# Changing a minibinder against a diatom peptidylprolyl isomerase

The starting design is a 64-residue minibinder with one helix and five strands, set against a peptidylprolyl isomerase from Bacillariophyta, the diatoms.

Target: MQPNIANAGIDPSMLKNYQVQGDESGQATRLRQIENVQRPASDLTNMPFEELPSGVSYREYREGKGAAVIQPGSKVAAEVSIRCKSFSTQKEPGGLKYFSTAADTEFNEIAWTIGSGELPPGLEEAMMGMHRNSLRRIELPSTQVFAARNDNQLPQPTTKDGKRIFERLFKTEATLLFEVLVTRIK

Starting design: QYYRYRQKLMEFYPKVTVFPFPNDRALLLLIDDEGDYYEDYGILRRDDGRLYFYRPDRLPILLR

A model of the two together, with the target as the first chain:
Amino acid sequence: MQPNIANAGIDPSMLKNYQVQGDESGQATRLRQIENVQRPASDLTNMPFEELPSGVSYREYREGKGAAVIQPGSKVAAEVSIRCKSFSTQKEPGGLKYFSTAADTEFNEIAWTIGSGELPPGLEEAMMGMHRNSLRRIELPSTQVFAARNDNQLPQPTTKDGKRIFERLFKTEATLLFEVLVTRIK
Amino acid sequence: QYYRYRQKLMEFYPKVTVFPFPNDRALLLLIDDEGDYYEDYGILRRDDGRLYFYRPDRLPILLR
């Protein structure tokens, strides 16, 4: 469905009469929420990830709130960033980022249905129980990364650097580090 | 590929509006079905006959 987009011919004076319920920080809050969440210095403190039966691990940076909880079949929208640990540097010890909703999407979010096969099953396993505004750091081991690539379940970068990182993902150990901030649940 | 995420995301934001200002500025407004909103400020620019909404260090949005 195409959005209803007002063209450049809209009279600017109409904007001074526009009333938006809520605060002005909505845009700024949404645009940079994942980057603004306070994180412990967990990599420096060696805080353990919680490990799931599949070998996926995660850490919860923010629990979120609300009645809606991610479960199989949930429709979700999220801010996401993905780093490849194989390409770590002193400046980026968690690895170079190959994809982020901030760089690779128009609206800083992706949306999908849990269980649809659009994203890696291990990522979705580690997302179960998240609420709106939950932030988790999720580590997907190499075996699941290879499987997800073969099944077209990895988000595709749009930047030149991200494409180069993505193409090299499978030439060495390919552990991916996801940060997922859930913004909507239906 | 660049715009593939727009369609699924718009299921959460049925209302998308762009309000132009003088000097090619604009306000983008996304409103969900509960009346909560997201707004963004940027620059309208025509490139290769197409109208885009630009923001610093962000992917341009094709408006037409």
């Amino acid at each position: 469905m195409q959005p209803n987009i007002a063209n450049a011919g809209i009279d600017p004076s109409m904007l001074k009469n526009y009333q938006v319920q809520g605060d002005e920080s909505g845009q700024a809050t949404r645009l940079r929420q994942i980057e603004n969440v306070q994180r412990p210095a967990s990599d420096l403190t060696n805080m353990p990830f919680e490990e799931l039966p599949s070998g996926v691990s995660y850490r919860e940076y923010r629990e979120g709130k609300g009645a809606a909880v991610i479960q199989p079949g949930s429709k979700v929208a999220a801010e996401v960033s993905i780093r490849c640990k194989s390409f770590s540097t002193q400046k980026e010890p968690g690895g170079l980022k190959y994809f982020s909703t901030a760089a690779d999407t128009e609206f800083n979010e992706i949306a999908w249905t849990i269980g649809s096969g659009e994203l890696p099953p291990g990522l979705e396993e580690a997302m179960m129980g998240m609420h709106r505004n939950s932030l988790r750091r999720i580590e997907l081991p190499s075996t699941q990364v290879f499987a997800a690539r073969n099944d077209n379940q990895l988000p595709q970068p749009t930047t030149k650097d991200g494409k180069r990182i993505f193409e090299r993902l499978f030439k060495t150990e390919a552990t991916l580090l996801f940060e997922v901030l859930v913004t909507r649940i239906k | 590929q660049y715009y593939r995420y727009r369609q699924k995301l718009m299921e959460f934001y049925p209302k998308v509006t762009v309000f132009p200002f003088p000097n090619d500025r604009a306000l983008l407004l996304l409103i969900d079905d509960e009346g909560d909103y997201y707004e963004d400020y940027g620059i309208l620019r025509r490139d290769d006959g197409r109208l885009y909404f630009y923001r610093p260090d962000r992917l341009p949005i094709l408006l037409r």

The binder's helix lies along the target, with L9 against target F107, E109 and A111, and F12 among target K75, V76, A77, A111, R184 and K186. Its first strand touches the target's N-terminal region, while its acidic D32, D33 and D36 pair with target R184, K186 and R132, respectively.

All structures and binding effects here are computed from modelled interfaces, and none is measured. Each step alters the running best, initially the starting design, and is compared with it.

## Step 1: L9M, Y13K and G35D

Is this variant predicted to bind more tightly than the running best? No, far less tightly.

Binder L9 packs against target F107, E109 and A111, and binder Y13 hydrogen-bonds to target E109 and R184. Binder G35 has no lasting contact. The variant cannot be placed reliably, so its contacts are unknown and no single change can be blamed.

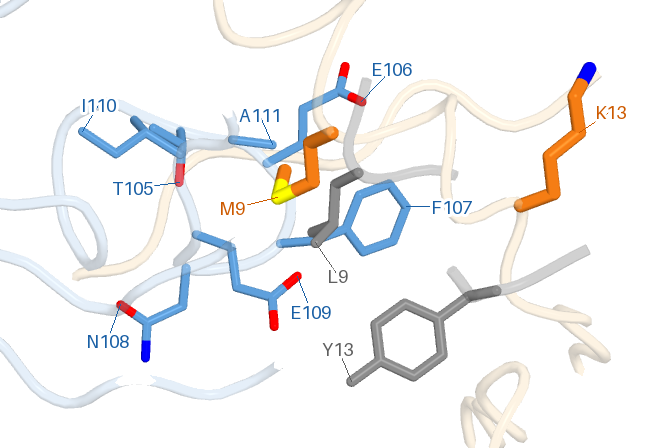
L9M and Y13K near target F107, E109 and A111, with old side chains gray, new ones orange and target residues blue. The close-ups each come from a single predicted structure, whose polar contacts are dashed; the description keeps to bonds found in a majority of the models.

## Step 2: Y37Q, R58M and I61N

Do these changes make a better binder in the model? No, a much worse one.

Binder Y37 only grazes target V20, but binder R58 hydrogen-bonds to the backbone of target A102, and binder I61 rests on target E106 and F107. Methionine cannot replace arginine's hydrogen bond, and asparagine is a polar substitute for isoleucine. Either may matter, though no dependable pose emerges.

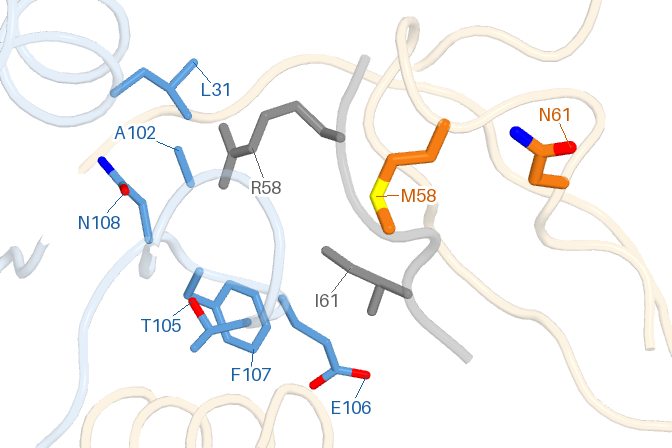
R58M and I61N, overlaid on the earlier pose, near target A102, E106 and F107.

## Step 3: L9D

Is L9D tolerated without loss of predicted affinity? No, the loss is large.

The model finds no convincing placement after this single change. Aspartate would put a short, charged side chain against the target's nonpolar F107 and A111 and beside its acidic E109. Binder position 9 probably needs hydrophobic bulk.

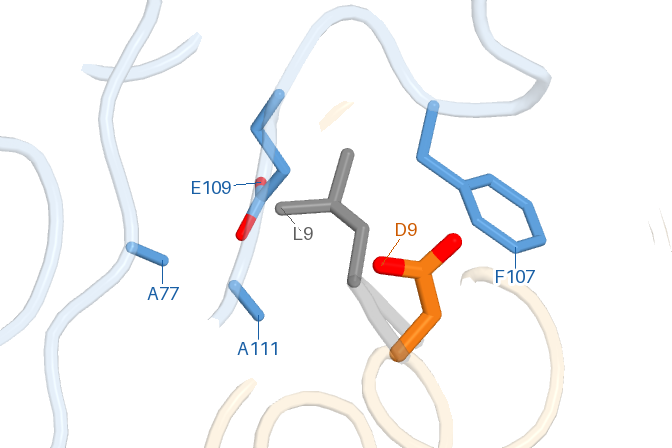
L9D among target A77, F107, E109 and A111.

## Step 4: Y3F, F21L and L59M

What is the expected effect on binding? These changes are expected to enhance it.

In its binder loop, M59 keeps leucine's contacts with target T105 and E106 and adds D104 and T158, perhaps through its longer, flexible chain. Binder position 3 has no steady contact either way, and position 21 gives up target L15. Elsewhere, binder Q1 and Y2 gain backbone partners at target L154 and E106, while binder K8 loses its salt bridge to target E118. The credit cannot be divided, and all three changes enter the running best.

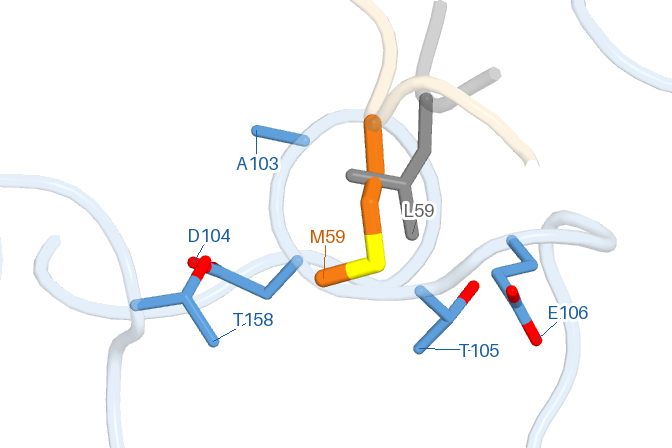
L59M beside target D104, T105, E106 and T158.

## Step 5: K8H, D33G and L44P

Is there any predicted binding benefit here? None, and the combination is a serious liability.

Binder K8 packs on target A111, while binder D33 and L44 only brush target K186 and P3, respectively. The variant's pose is uncertain. Proline removes a backbone hydrogen-bond donor from the third strand, so damage to the binder's fold is one possibility.

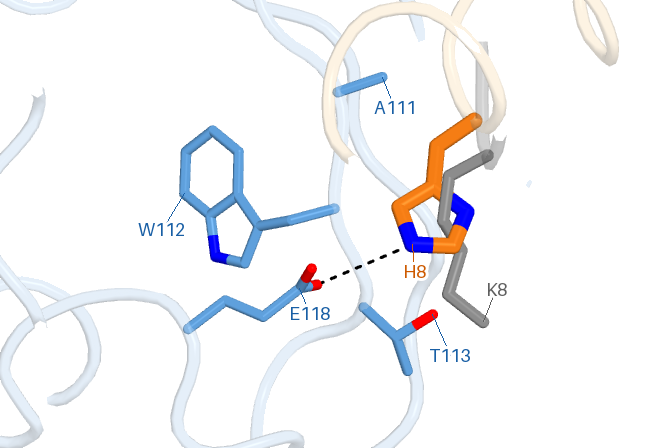
K8H near target A111, W112 and E118.

## Step 6: K15S

Is the K15S variant predicted to bind less or more avidly than the running best? More avidly.

On the binder's first strand, K15 skims target G9 and M14, and serine makes no steady contact. Binder R4 also loses a salt bridge to target E118, so the contacts do not explain the gain. K15S is carried forward.

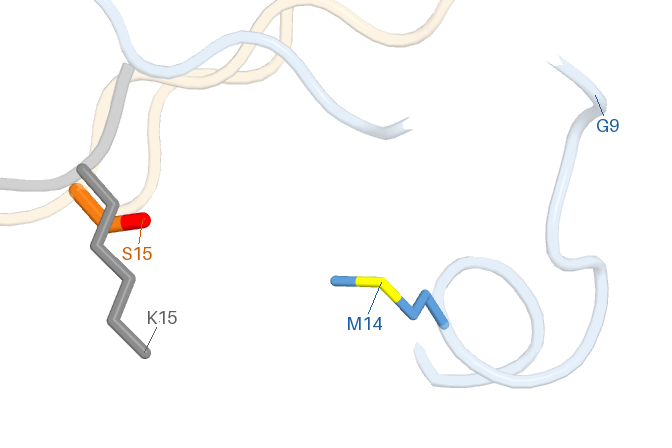
K15S near target G9 and M14.

## Step 7: I31F and L63V

Does the model have this variant binding more tightly than the running best? No, much less tightly.

Binder I31 packs against target Y18, and binder L63 against target P3 and I5. A larger ring could crowd the first site, and the shorter valine could fall short at the second. Without a reliable pose, both remain guesses.

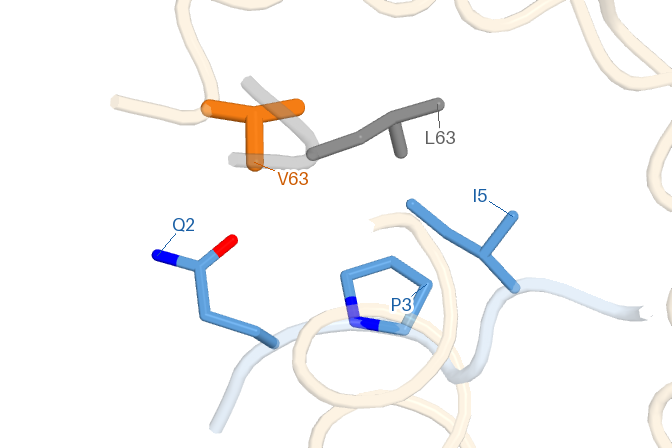
L63V, overlaid on the earlier pose, near target P3 and I5.

## Step 8: F19Y and L63G

Does this pair make a better predicted binder? No, a far worse one.

Binder F19 sits on target A6, I10 and L15, a nonpolar patch where tyrosine's hydroxyl might lack a partner. Glycine removes the binder side chain covering target P3 and I5. The placement is again doubtful. Both variants that shorten binder L63 fare badly, but each carries another change.

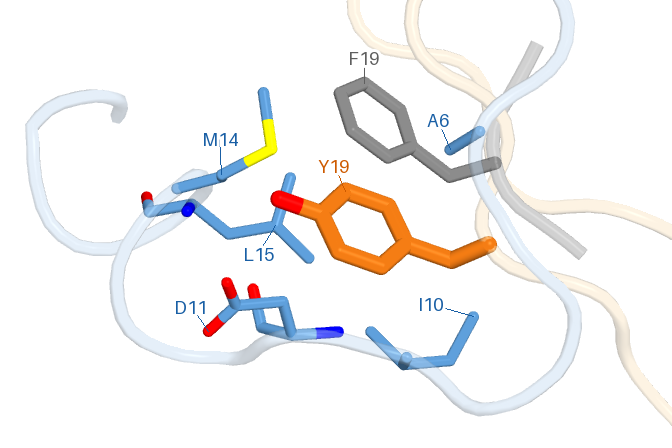
F19Y, overlaid on the earlier pose, near target A6, I10 and L15.

## Step 9: E39F and D40E

Are these changes tolerated without loss of predicted affinity? Yes, and it even improves.

On the binder's third strand, E39 touches target V20 and hydrogen-bonds to the backbone of target Q21. Phenylalanine trades that bond for broader packing on target L15, Y18, Q19 and V20, a largely nonpolar surface that plausibly suits a ring. Binder position 40 moves from packing on target A28 to grazing T29, and binder Y13 gains a hydrogen bond to target R30. Neither change is tested alone, and both join the running best.

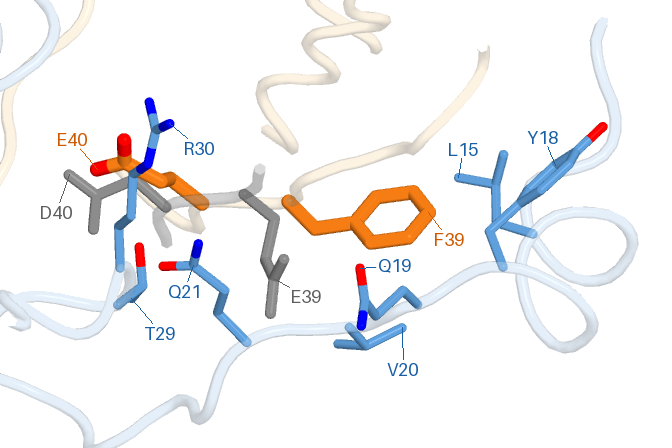
E39F and D40E near target L15, Y18, V20 and T29.

## Step 10: K8L and F39P

What should this pair do to binding? It is expected to have about no effect.

Binder L8 keeps lysine's packing on target A111 and W112 and adds K75, suggesting that the charge is dispensable. Binder P39 gives up the ring's contacts and touches target S25 instead. Gains and losses may cancel, or the ring may matter less than its contacts imply. The running best stays as it is.

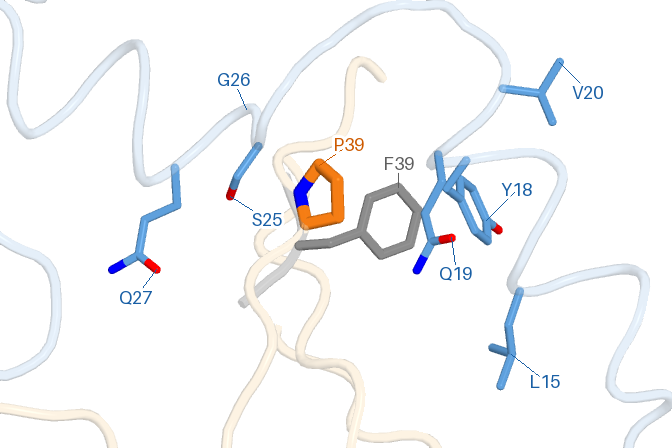
F39P near target L15, Y18, V20 and S25.

## Step 11: E11G and E40D

Does the model show any binding benefit? None, only a heavy penalty.

Binder E11 forms a salt bridge with target K75, and its backbone bonds to target K186. Glycine removes the charge and may loosen the helix. E40D restores the starting residue where the binder only grazes target T29. That makes E11G the likelier cause, but it is not isolated and the pose is unresolved.

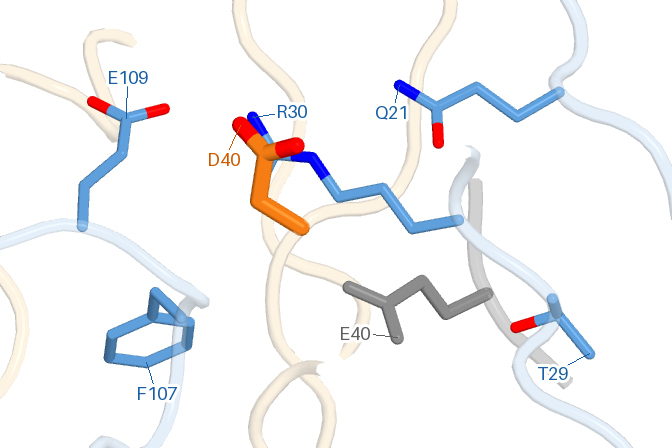
E40D, overlaid on the earlier pose, near target T29 and R30.

## Step 12: E34W

Is the E34W variant expected to bind less or more avidly than the running best? Far less avidly.

From a binder loop, E34 forms salt bridges with target R132 and R184. Tryptophan is bulky and uncharged, and the variant has no trustworthy pose. The two arginines appear to favor an acidic partner.

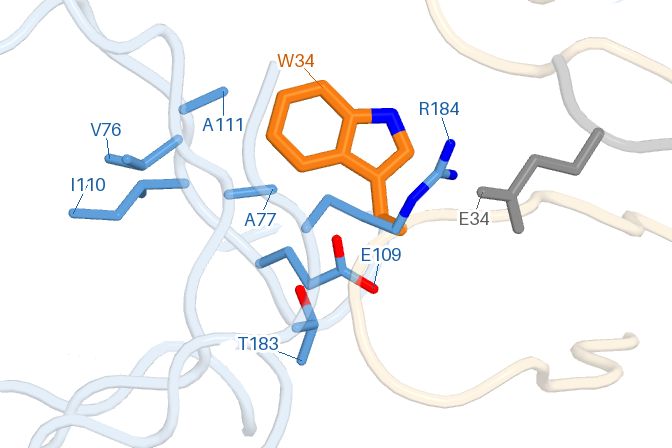
E34W, overlaid on the earlier pose, near target E109, T183 and R184.

## Step 13: E40K

Is E40K predicted to bind more tightly than the running best? No, less tightly.

Binder E40 lightly touches target T29, and lysine does the same while also brushing target F107. Binder Y13 loses its hydrogen bond to target R30. A positive charge near that arginine may be unwelcome, though such light contacts offer little evidence.

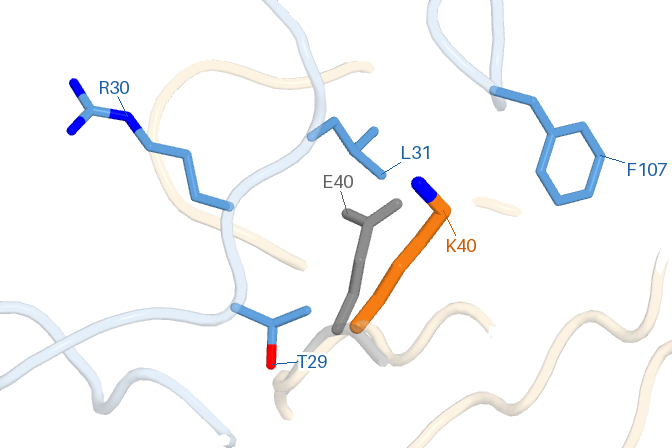
E40K near target T29, R30 and F107.

## Step 14: E34Y, P56S and M59Y

Does this trio make a better binder in the model? No, a much worse one.

Binder Y34 merely grazes target R132 and R184, losing both salt bridges. Binder S56 gains contacts with target G26 and Q27, and binder Y59 keeps methionine's partners. Binder Q1 loses its bonds to the backbones of target N152 and L154. The lost charge fits the E34W result, but the other changes may contribute.

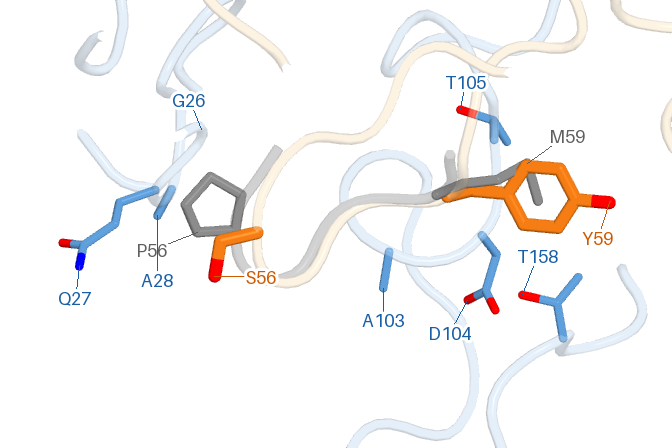
M59Y and P56S near target G26, Q27, D104, T105 and T158.

## Step 15: E11S and E34D

Is this pair tolerated without loss of predicted affinity? No, it drops sharply.

Serine cannot keep binder E11's salt bridge to target K75. Aspartate preserves the charge at binder position 34 but may be too short to span target R132 and R184. No firm pose is available to separate these explanations.

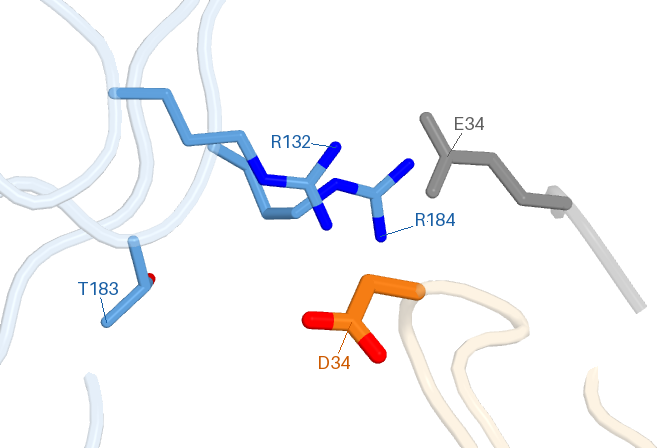
E34D, overlaid on the earlier pose, near target R132 and R184.

## Step 16: K8A and Y41L

What effect on binding is expected? These changes are expected to diminish it greatly.

Binder K8 lies on target A111 and W112, and alanine may be too small to cover them as leucine does in step 10. Binder Y41 has no steady target contact but could support the fold. The variant's placement is uncertain, so neither idea is established.

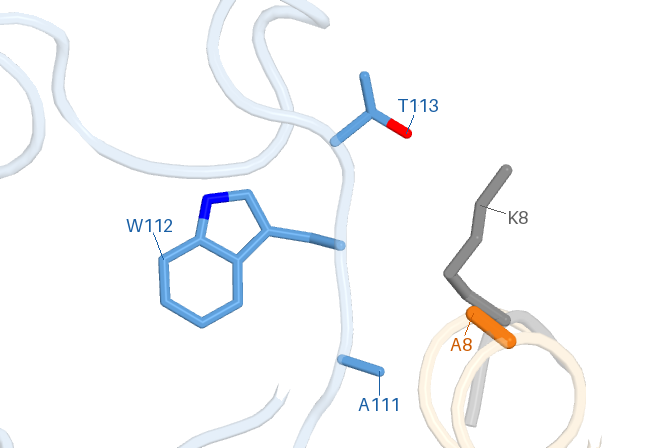
K8A beside target A111, W112 and T113.

## Step 17: L51A

Is there any predicted binding benefit from L51A? None, and it is a major liability.

On the binder's fourth strand, leucine and alanine both just reach target I5. Yet binder Q1 and Y2 lose contacts with target N152, T105 and E106. The local contact does not explain this, so leucine may instead brace the binder's own structure.

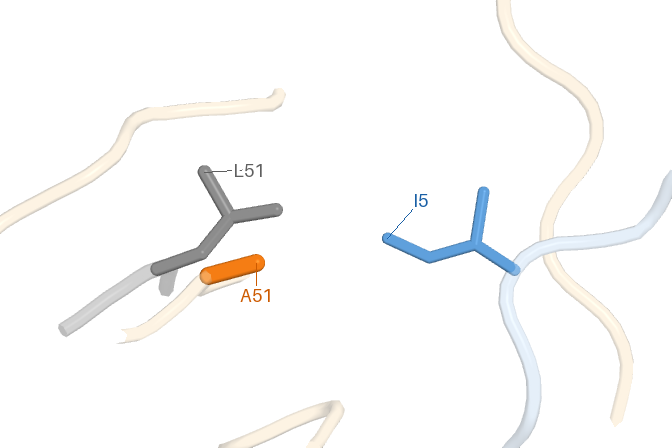
L51A near target I5.

## The resulting design

The overall best is the design from step 9, carrying Y3F, K15S, F21L, E39F, D40E and L59M. It is predicted to bind far better than the starting design, and its interface is modelled with confidence.

Final design: QYFRYRQKLMEFYPSVTVFPLPNDRALLLLIDDEGDYYFEYGILRRDDGRLYFYRPDRMPILLR

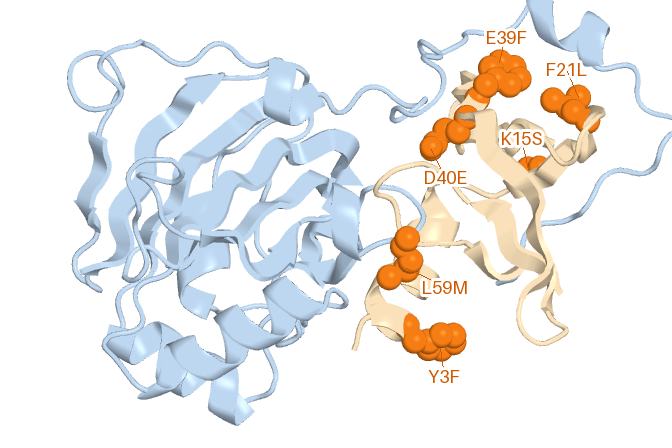
The final complex, with the target pale blue, the binder pale orange and side chains that differ from the start as orange spheres.

## What this target wants from a binder

The predictions favor hydrophobic cover around target F107 and A111. Binder L9 has the most direct support, with M10, L28, L30 and I61 also meeting target F107. Binder F12 packs broadly beside target A111, although it is never varied. Binder position 8 seems to accept either lysine or leucine.

They also favor acidic partners for the target's basic patch, especially glutamate at binder position 34 facing target R132 and R184. Binder E11 pairs with target K75, though its importance rests on combined changes. Similarly indirect evidence supports nonpolar F19 and L63 against the target's N-terminal region.

Binder M59 and F39 broaden the packing, but neither is shown to be essential, and serine is preferred to lysine at binder position 15. The predictions argue against aspartate at binder position 9, an aromatic ring at 34, lysine at 40 and trimming L51 to alanine, even though that leucine scarcely meets the target.